# Interface replacements in a nanobody designed against superoxide dismutase

The starting design was a 118-residue nanobody (VHH), modelled against a largely helical surface of superoxide dismutase and an adjoining loop. All structures and binding effects described here were computed, and none was measured.

Target sequence: MTGANADLEKLEKARQEGTEVDMKALLKELSFNVGGQVLHTLFWPNMAPAGSGGGGKPGGALADRIDREWGSFDRFKAEFTKAAASTEGSGWAALSHCSLTDRLMIMQIEKHNNNVYPMFGILMVLDVWEHAYYVDYKNNRGQFIDAFWNVVNWDTVNKRLENL

Starting nanobody: QVQLVESGGGLVQPGGSLRLSCAASGFTFSDYSMTWVRQAPGKGPEWIAVIDSEGNTYRTDSTKGRFTISRDNAKNTLYLQMTSLKPEDTALYYCAKFSFLLLRFEYRGPGTQVTVSS

Predicted complex (target, then binder):
Amino acid sequence: MTGANADLEKLEKARQEGTEVDMKALLKELSFNVGGQVLHTLFWPNMAPAGSGGGGKPGGALADRIDREWGSFDRFKAEFTKAAASTEGSGWAALSHCSLTDRLMIMQIEKHNNNVYPMFGILMVLDVWEHAYYVDYKNNRGQFIDAFWNVVNWDTVNKRLENL
Amino acid sequence: QVQLVESGGGLVQPGGSLRLSCAASGFTFSDYSMTWVRQAPGKGPEWIAVIDSEGNTYRTDSTKGRFTISRDNAKNTLYLQMTSLKPEDTALYYCAKFSFLLLRFEYRGPGTQVTVSS
């Protein structure tokens, strides 16, 4: 939250001092920094540590909701994989929940803050910024995405759904 | 070749503090995200915090701001500053390098034991 906190401090200082700021630029920077912090905070816990048995398929309420929305886990996986692979430039693929319709939806986020659905709860994210995979997978985004399915921590994702 | 050696654990009273260290060698430390993972008796591993190659930090809710991860790239060392320790923090603590190629966090030592005794 360091970049986001710095932006908030700039806003507070300008407010207290009555000084002008470039509000458009500052709010864009804040949006980017908040998005980056939140998405990364979600990303690490939705992967299993070594020895925890990541991967496989979801169970419980999450599995039922995925079946309701996509018909099967395999169809969901295919759509999520396509969303991740087709992300333009750097960004994220996310599984999300709409509180208004009680539906699950895939969100294809550009950078940290574009194409984000308002008020949706984010259940699972996959970081497809090039720095996330180039150290180990070089230029093979598809292979990186395929590897992700072996490390997903479905317990964490299901808990996020249950806590909505 | 990759070696991670944890130290700084011990027996402390509730409310106490410890600073864990992890000496890293055998890879370009500054290129990788690093994490602390703990394993309590009879439980599976639980990651605590991650620090990425740019120095941004990410923490689990279970420690709620009591633990701070940091790194010193010049010394190839990862740290975990632990404060306000509780009996629930009793666990074996490992540092790990995150590897998407291996699809896991890696460690090469026995970890360092933290015991919080009431």

Residues are numbered sequentially along each chain, without an antibody numbering scheme. Binder residues S33, W47, V50, Y58, F98 and F105 surrounded target W44, while CDR3 also reached target D136, Y137 and the helix bearing A147. Each mutant was made from, and compared with, the best design so far, termed the incumbent.

## Mutant 1: V50Y, S99Y, L103I

Binder V50 in CDR2 had rested on target W44. In CDR3, S99 had grazed target D136, and L103 had met A147 and V151. Together, the replacements were predicted to hurt binding. No reliable pose emerged; the tyrosines may have crowded the interface, but no single replacement could be blamed.

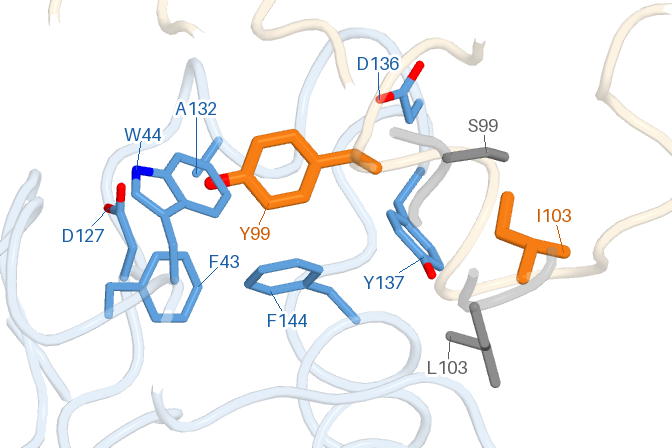
L103I and S99Y near target W44, D136 and F144, with old side chains gray, new ones orange and target residues blue. The close-ups each come from a single predicted structure, whose polar contacts are dashed; the discussion ignores those that don't recur across predictions.

## Mutant 2: F100L

Binder F100 in CDR3 had contacted target A132, D136, Y137 and F144, with backbone hydrogen bonds to D136 and Y137. F100L gave a looser predicted binder than the incumbent. It could not be placed with confidence, and leucine perhaps supported this loop conformation less well.

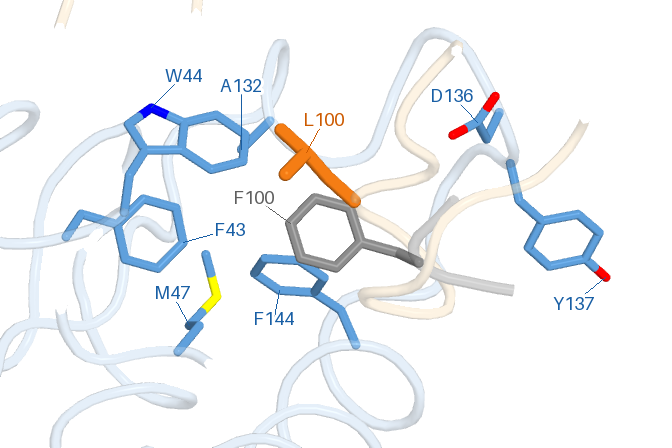
F100L beside target A132, D136, Y137 and F144.

## Mutant 3: S33R, Y58F, F98M

All three original residues had touched target W44, with Y58 also meeting target Q37, H40 and T41, and F98 meeting M47. The computed verdict was a large loss. The pose became uncertain, possibly because added charge and altered shapes disturbed the enclosure of W44.

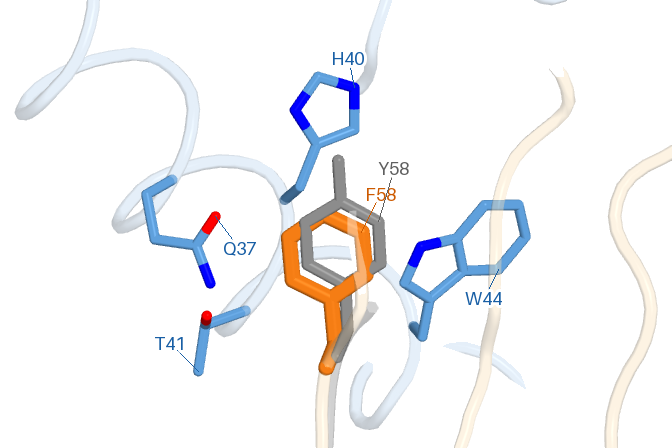
Y58F beside target Q37, H40, T41 and W44.

## Mutant 4: L103D

Binder L103 had lain against target A147 and V151. Versus the incumbent, L103D was predicted to be the weaker binder. No dependable pose was obtained, but a carboxylate would probably be costly to bury against these nonpolar side chains.

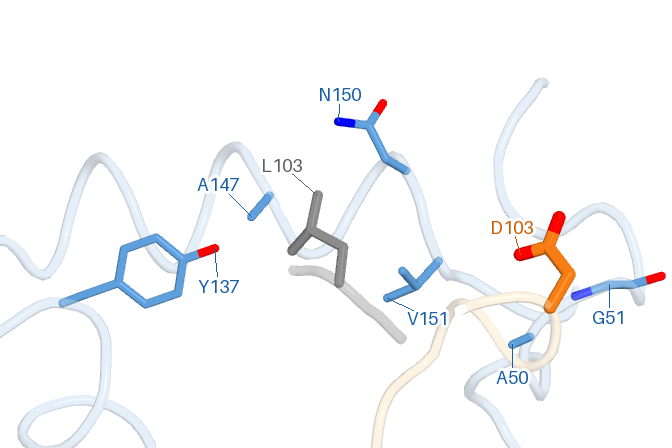
L103D, laid onto the incumbent's pose, near target A147, N150 and V151.

## Mutant 5: S33T, L101P, F105Y

Binder S33 and F105 had flanked target W44, and L101 had engaged target D136 through packing and a backbone hydrogen bond. The combined change hurt predicted binding. The mutant's placement was unresolved, leaving no contacts to explain the result.

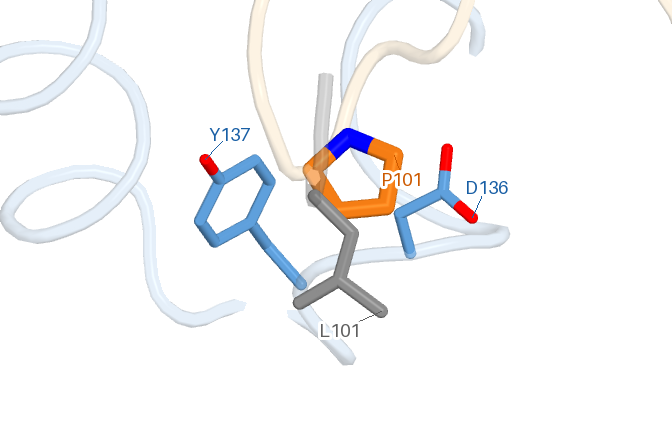
L101P beside target D136 and Y137.

## Mutant 6: S33P

Binder S33 in CDR1 had touched target W44. S33P produced a tighter predicted binder, which became the incumbent.

Proline kept that contact, and its rigid, nonpolar ring may have suited the indole better. Elsewhere, binder F105 gained a backbone-to-backbone hydrogen bond with target A50, and binder F100 exchanged its D136 interactions for contact with target V135. Binder W47 lost its hydrogen bond to the W44 backbone.

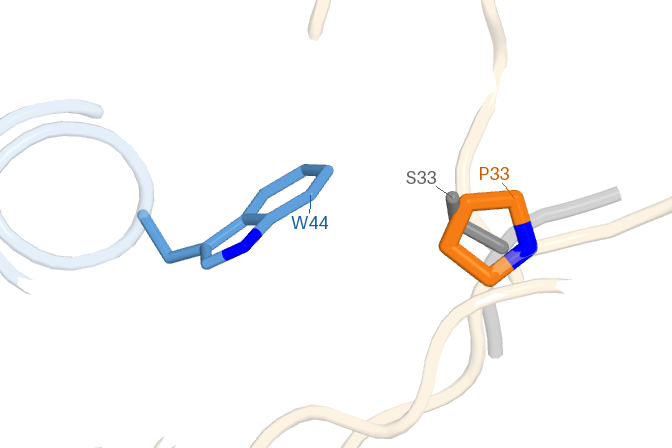
S33P beside target W44.

## Mutant 7: S99N, F100Y, L101N

In the incumbent, binder S99 had no persistent contact, F100 lay against target Y134 and V135, and L101 grazed target N139 and A147. The predicted outcome was a gain, and all three replacements were carried forward.

N99 remained unengaged. Y100 contacted target A132, V135 and D136, with a backbone hydrogen bond to D136, while N101 touched D136 and bonded through its backbone to target Y137. Binder R104 gained hydrogen bonds to the backbone of target A48 and P49. The replacements may jointly have seated CDR3 better.

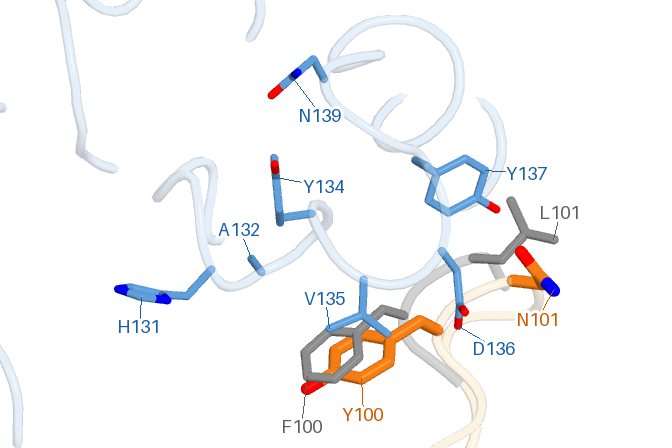
F100Y and L101N near target A132, V135, D136 and Y137.

## Mutant 8: N101P, L102K, R104A

Binder N101 had engaged target D136 and Y137, while L102 had brushed Y137 and V151. Binder R104 had hydrogen-bonded to the backbone of target A48, P49, G53 and N150 and lain against P49, A50 and V151. The mutant was expected to bind more weakly than the incumbent.

P101 preserved the bond to Y137 and K102 stayed peripheral, but A104 made no lasting contact. Losing the arginine network was the likeliest cause, although it was not isolated here.

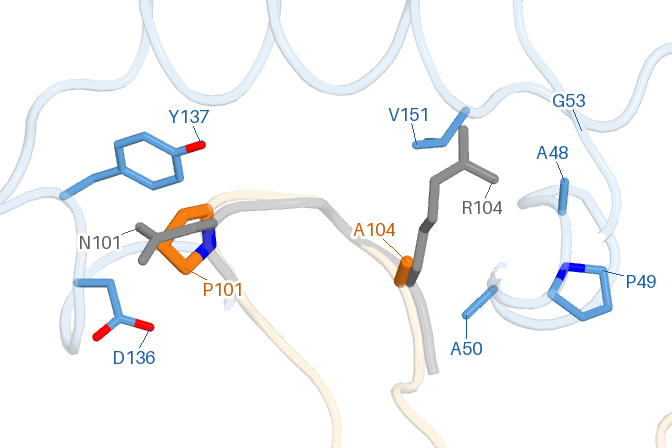
R104A and N101P with target A48, P49, A50, D136 and Y137.

## Mutant 9: Y58L

Binder Y58 in CDR2 had spanned target Q37, H40, T41 and W44. Y58L severely hurt predicted binding. No trustworthy pose remained, suggesting that leucine could not cover this helix face as tyrosine had.

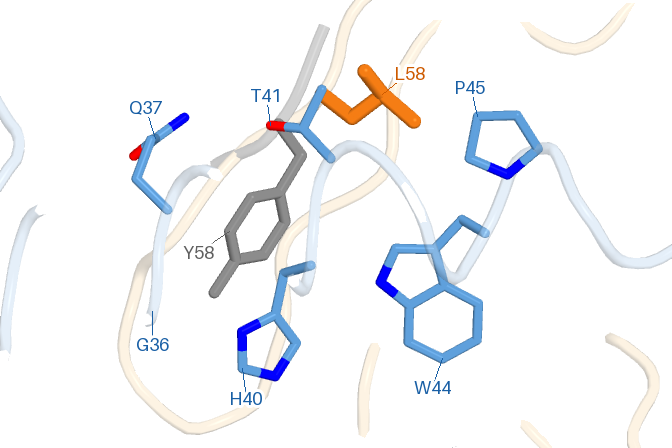
Y58L near target Q37, H40, T41 and W44.

## Mutant 10: Y100K, N101P, L102K

Binder Y100 had contacted target A132, V135 and D136, N101 had engaged D136 and Y137, and L102 had grazed Y137 and V151. The resulting nanobody was modelled as a tighter binder and became the incumbent.

K100 touched only D136, without the earlier backbone bond. P101 kept the D136 contact and the bond to Y137, and K102 brushed V151. Lysine may have complemented the acidic D136 while proline stiffened the loop. Mutant 8 shared N101P and L102K, so the difference between the two lay in adding Y100K, retaining R104, or both.

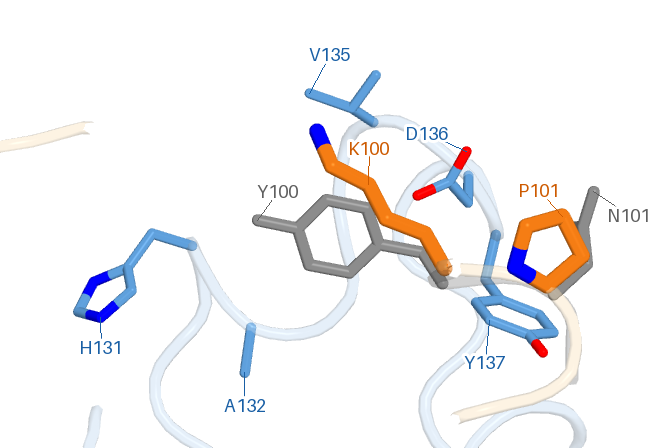
Y100K and N101P near target A132, V135, D136 and Y137.

## Mutant 11: E54Y, K100F, R104A

Binder E54 in CDR2 had lacked a stable contact, K100 had touched target D136, and R104 had bonded to target A48, P49, G53 and N150. The calculation returned a large loss.

Y54 grazed target H131 and F100 contacted A132, V135 and D136, but A104 scarcely reached A48, and binder E106 lost target A50. The added aromatic contacts apparently could not offset removal of the arginine.

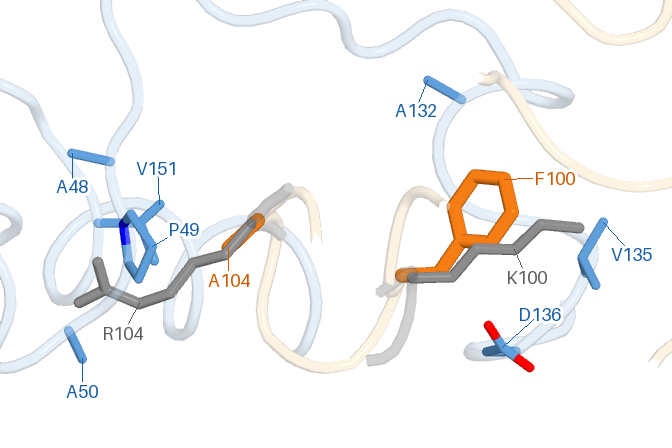
R104A and K100F with target A48, P49, A50, V135 and D136.

## Mutant 12: R104Y

Binder R104 had bridged the target's A48–G53 loop and the helix at N150 and V151. Versus the incumbent, R104Y was predicted to be a far weaker binder. Tyrosine rested on A48 and P49 without the hydrogen bonds, and binder F105 and E106 lost their interactions with target A50. This single replacement suggested that bulk could not substitute for a guanidinium group donating to several backbone carbonyls.

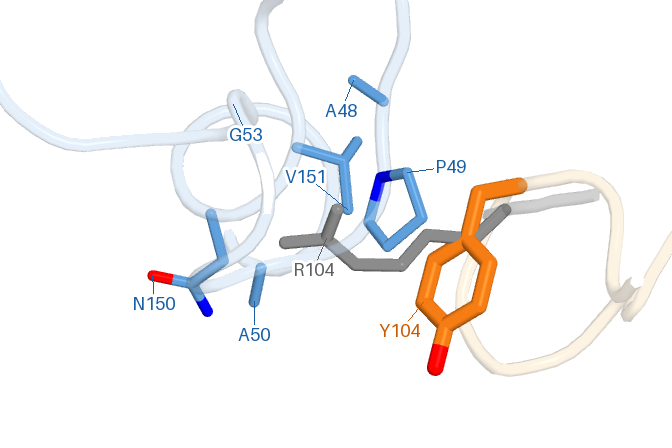
R104Y among target A48, P49, A50, G53, N150 and V151.

## Mutant 13: Y58L

Y58L recurred in the newer incumbent, where binder Y58 still covered target Q37, H40, T41 and W44. The change again greatly impaired predicted binding. The pose was again indeterminate, implying that the altered CDR3 had not relieved the dependence on tyrosine.

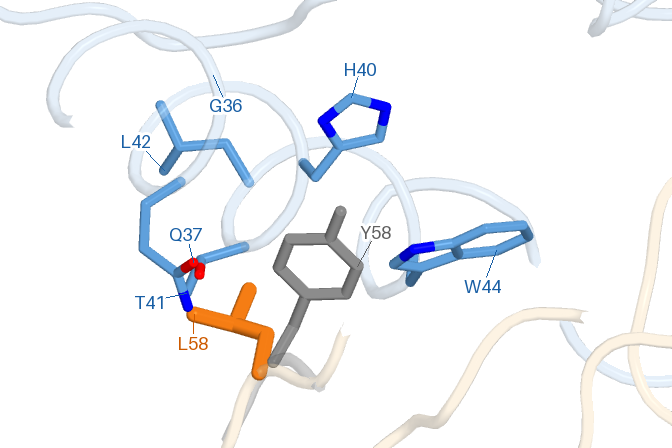
Y58L, laid onto the incumbent's pose, beside target Q37, H40, T41 and W44.

## Mutant 14: Y58H

Histidine replaced the same binder tyrosine along the target's Q37–W44 helix face. The result was a far looser predicted binder than the incumbent. H58 kept the same neighbours and added hydrogen bonds to target Q37 and T41, while binder R104 lost its bond to target A48. These contacts did not explain so large a loss; the smaller, more polar ring may have been less favorable to bury.

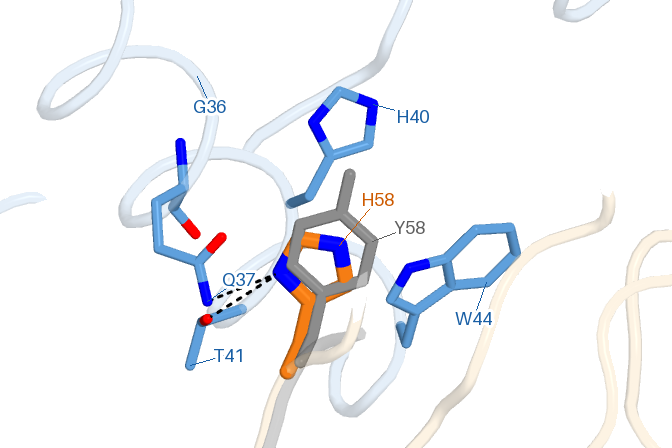
Y58H beside target Q37, H40, T41 and W44.

## Mutant 15: Y58F, K102E, L103I

Binder Y58 had covered the Q37–W44 face, K102 had grazed target V151, and L103 had nestled against target F144, A147 and F148. The computed verdict was a large loss. Without a credible pose, the missing hydroxyl, reversed charge and altered branching all remained possible causes.

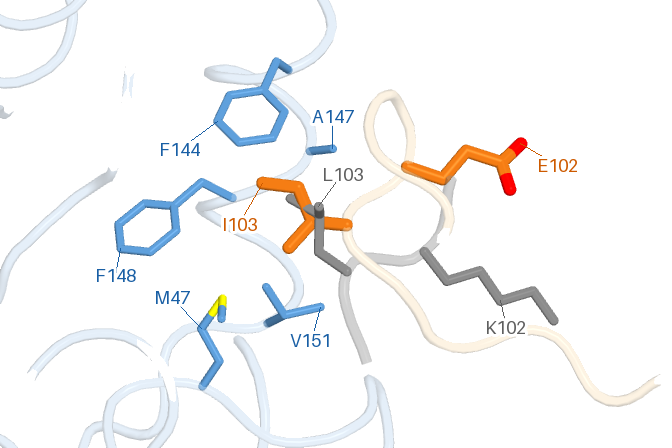
L103I and K102E near target F144, A147, F148 and V151.

## The final design and the target's preferences

Mutant 10 was best overall, with a confidently modelled interface and far better predicted binding than the start. It carried S33P, S99N, F100K, L101P and L102K.

Final nanobody: QVQLVESGGGLVQPGGSLRLSCAASGFTFSDYPMTWVRQAPGKGPEWIAVIDSEGNTYRTDSTKGRFTISRDNAKNTLYLQMTSLKPEDTALYYCAKFNKPKLRFEYRGPGTQVTVSS

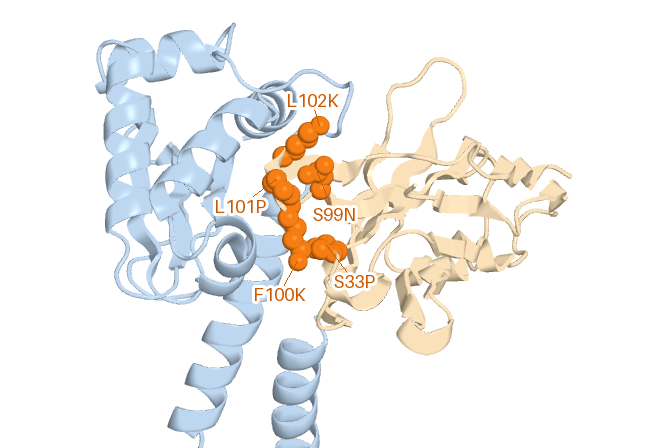
The final complex, with the target pale blue, the binder pale orange and side chains differing from the start as orange spheres.

The predictions favored a nonpolar enclosure of target W44, built from binder P33, V50, Y58, F98 and F105. Proline at 33 was the only gain isolated by a single replacement. Beside target D136 and Y137, they favored K100 and P101, introduced together with the peripheral K102, so an aromatic residue at 100 was not essential. The hydrophobic patch at target F144, A147 and F148 suited leucine at 103.

The clearest predicted requirements were tyrosine at 58, covering the Q37–W44 helix face, and arginine at 104, bonding to the target backbone. The predictions argued against leucine or histidine at 58, removal of the arginine at 104, aspartate at 103 and, in the starting loop, leucine at 100. Even the conservative Y58F and L103I appeared only in poorer mutants, although neither was tested alone.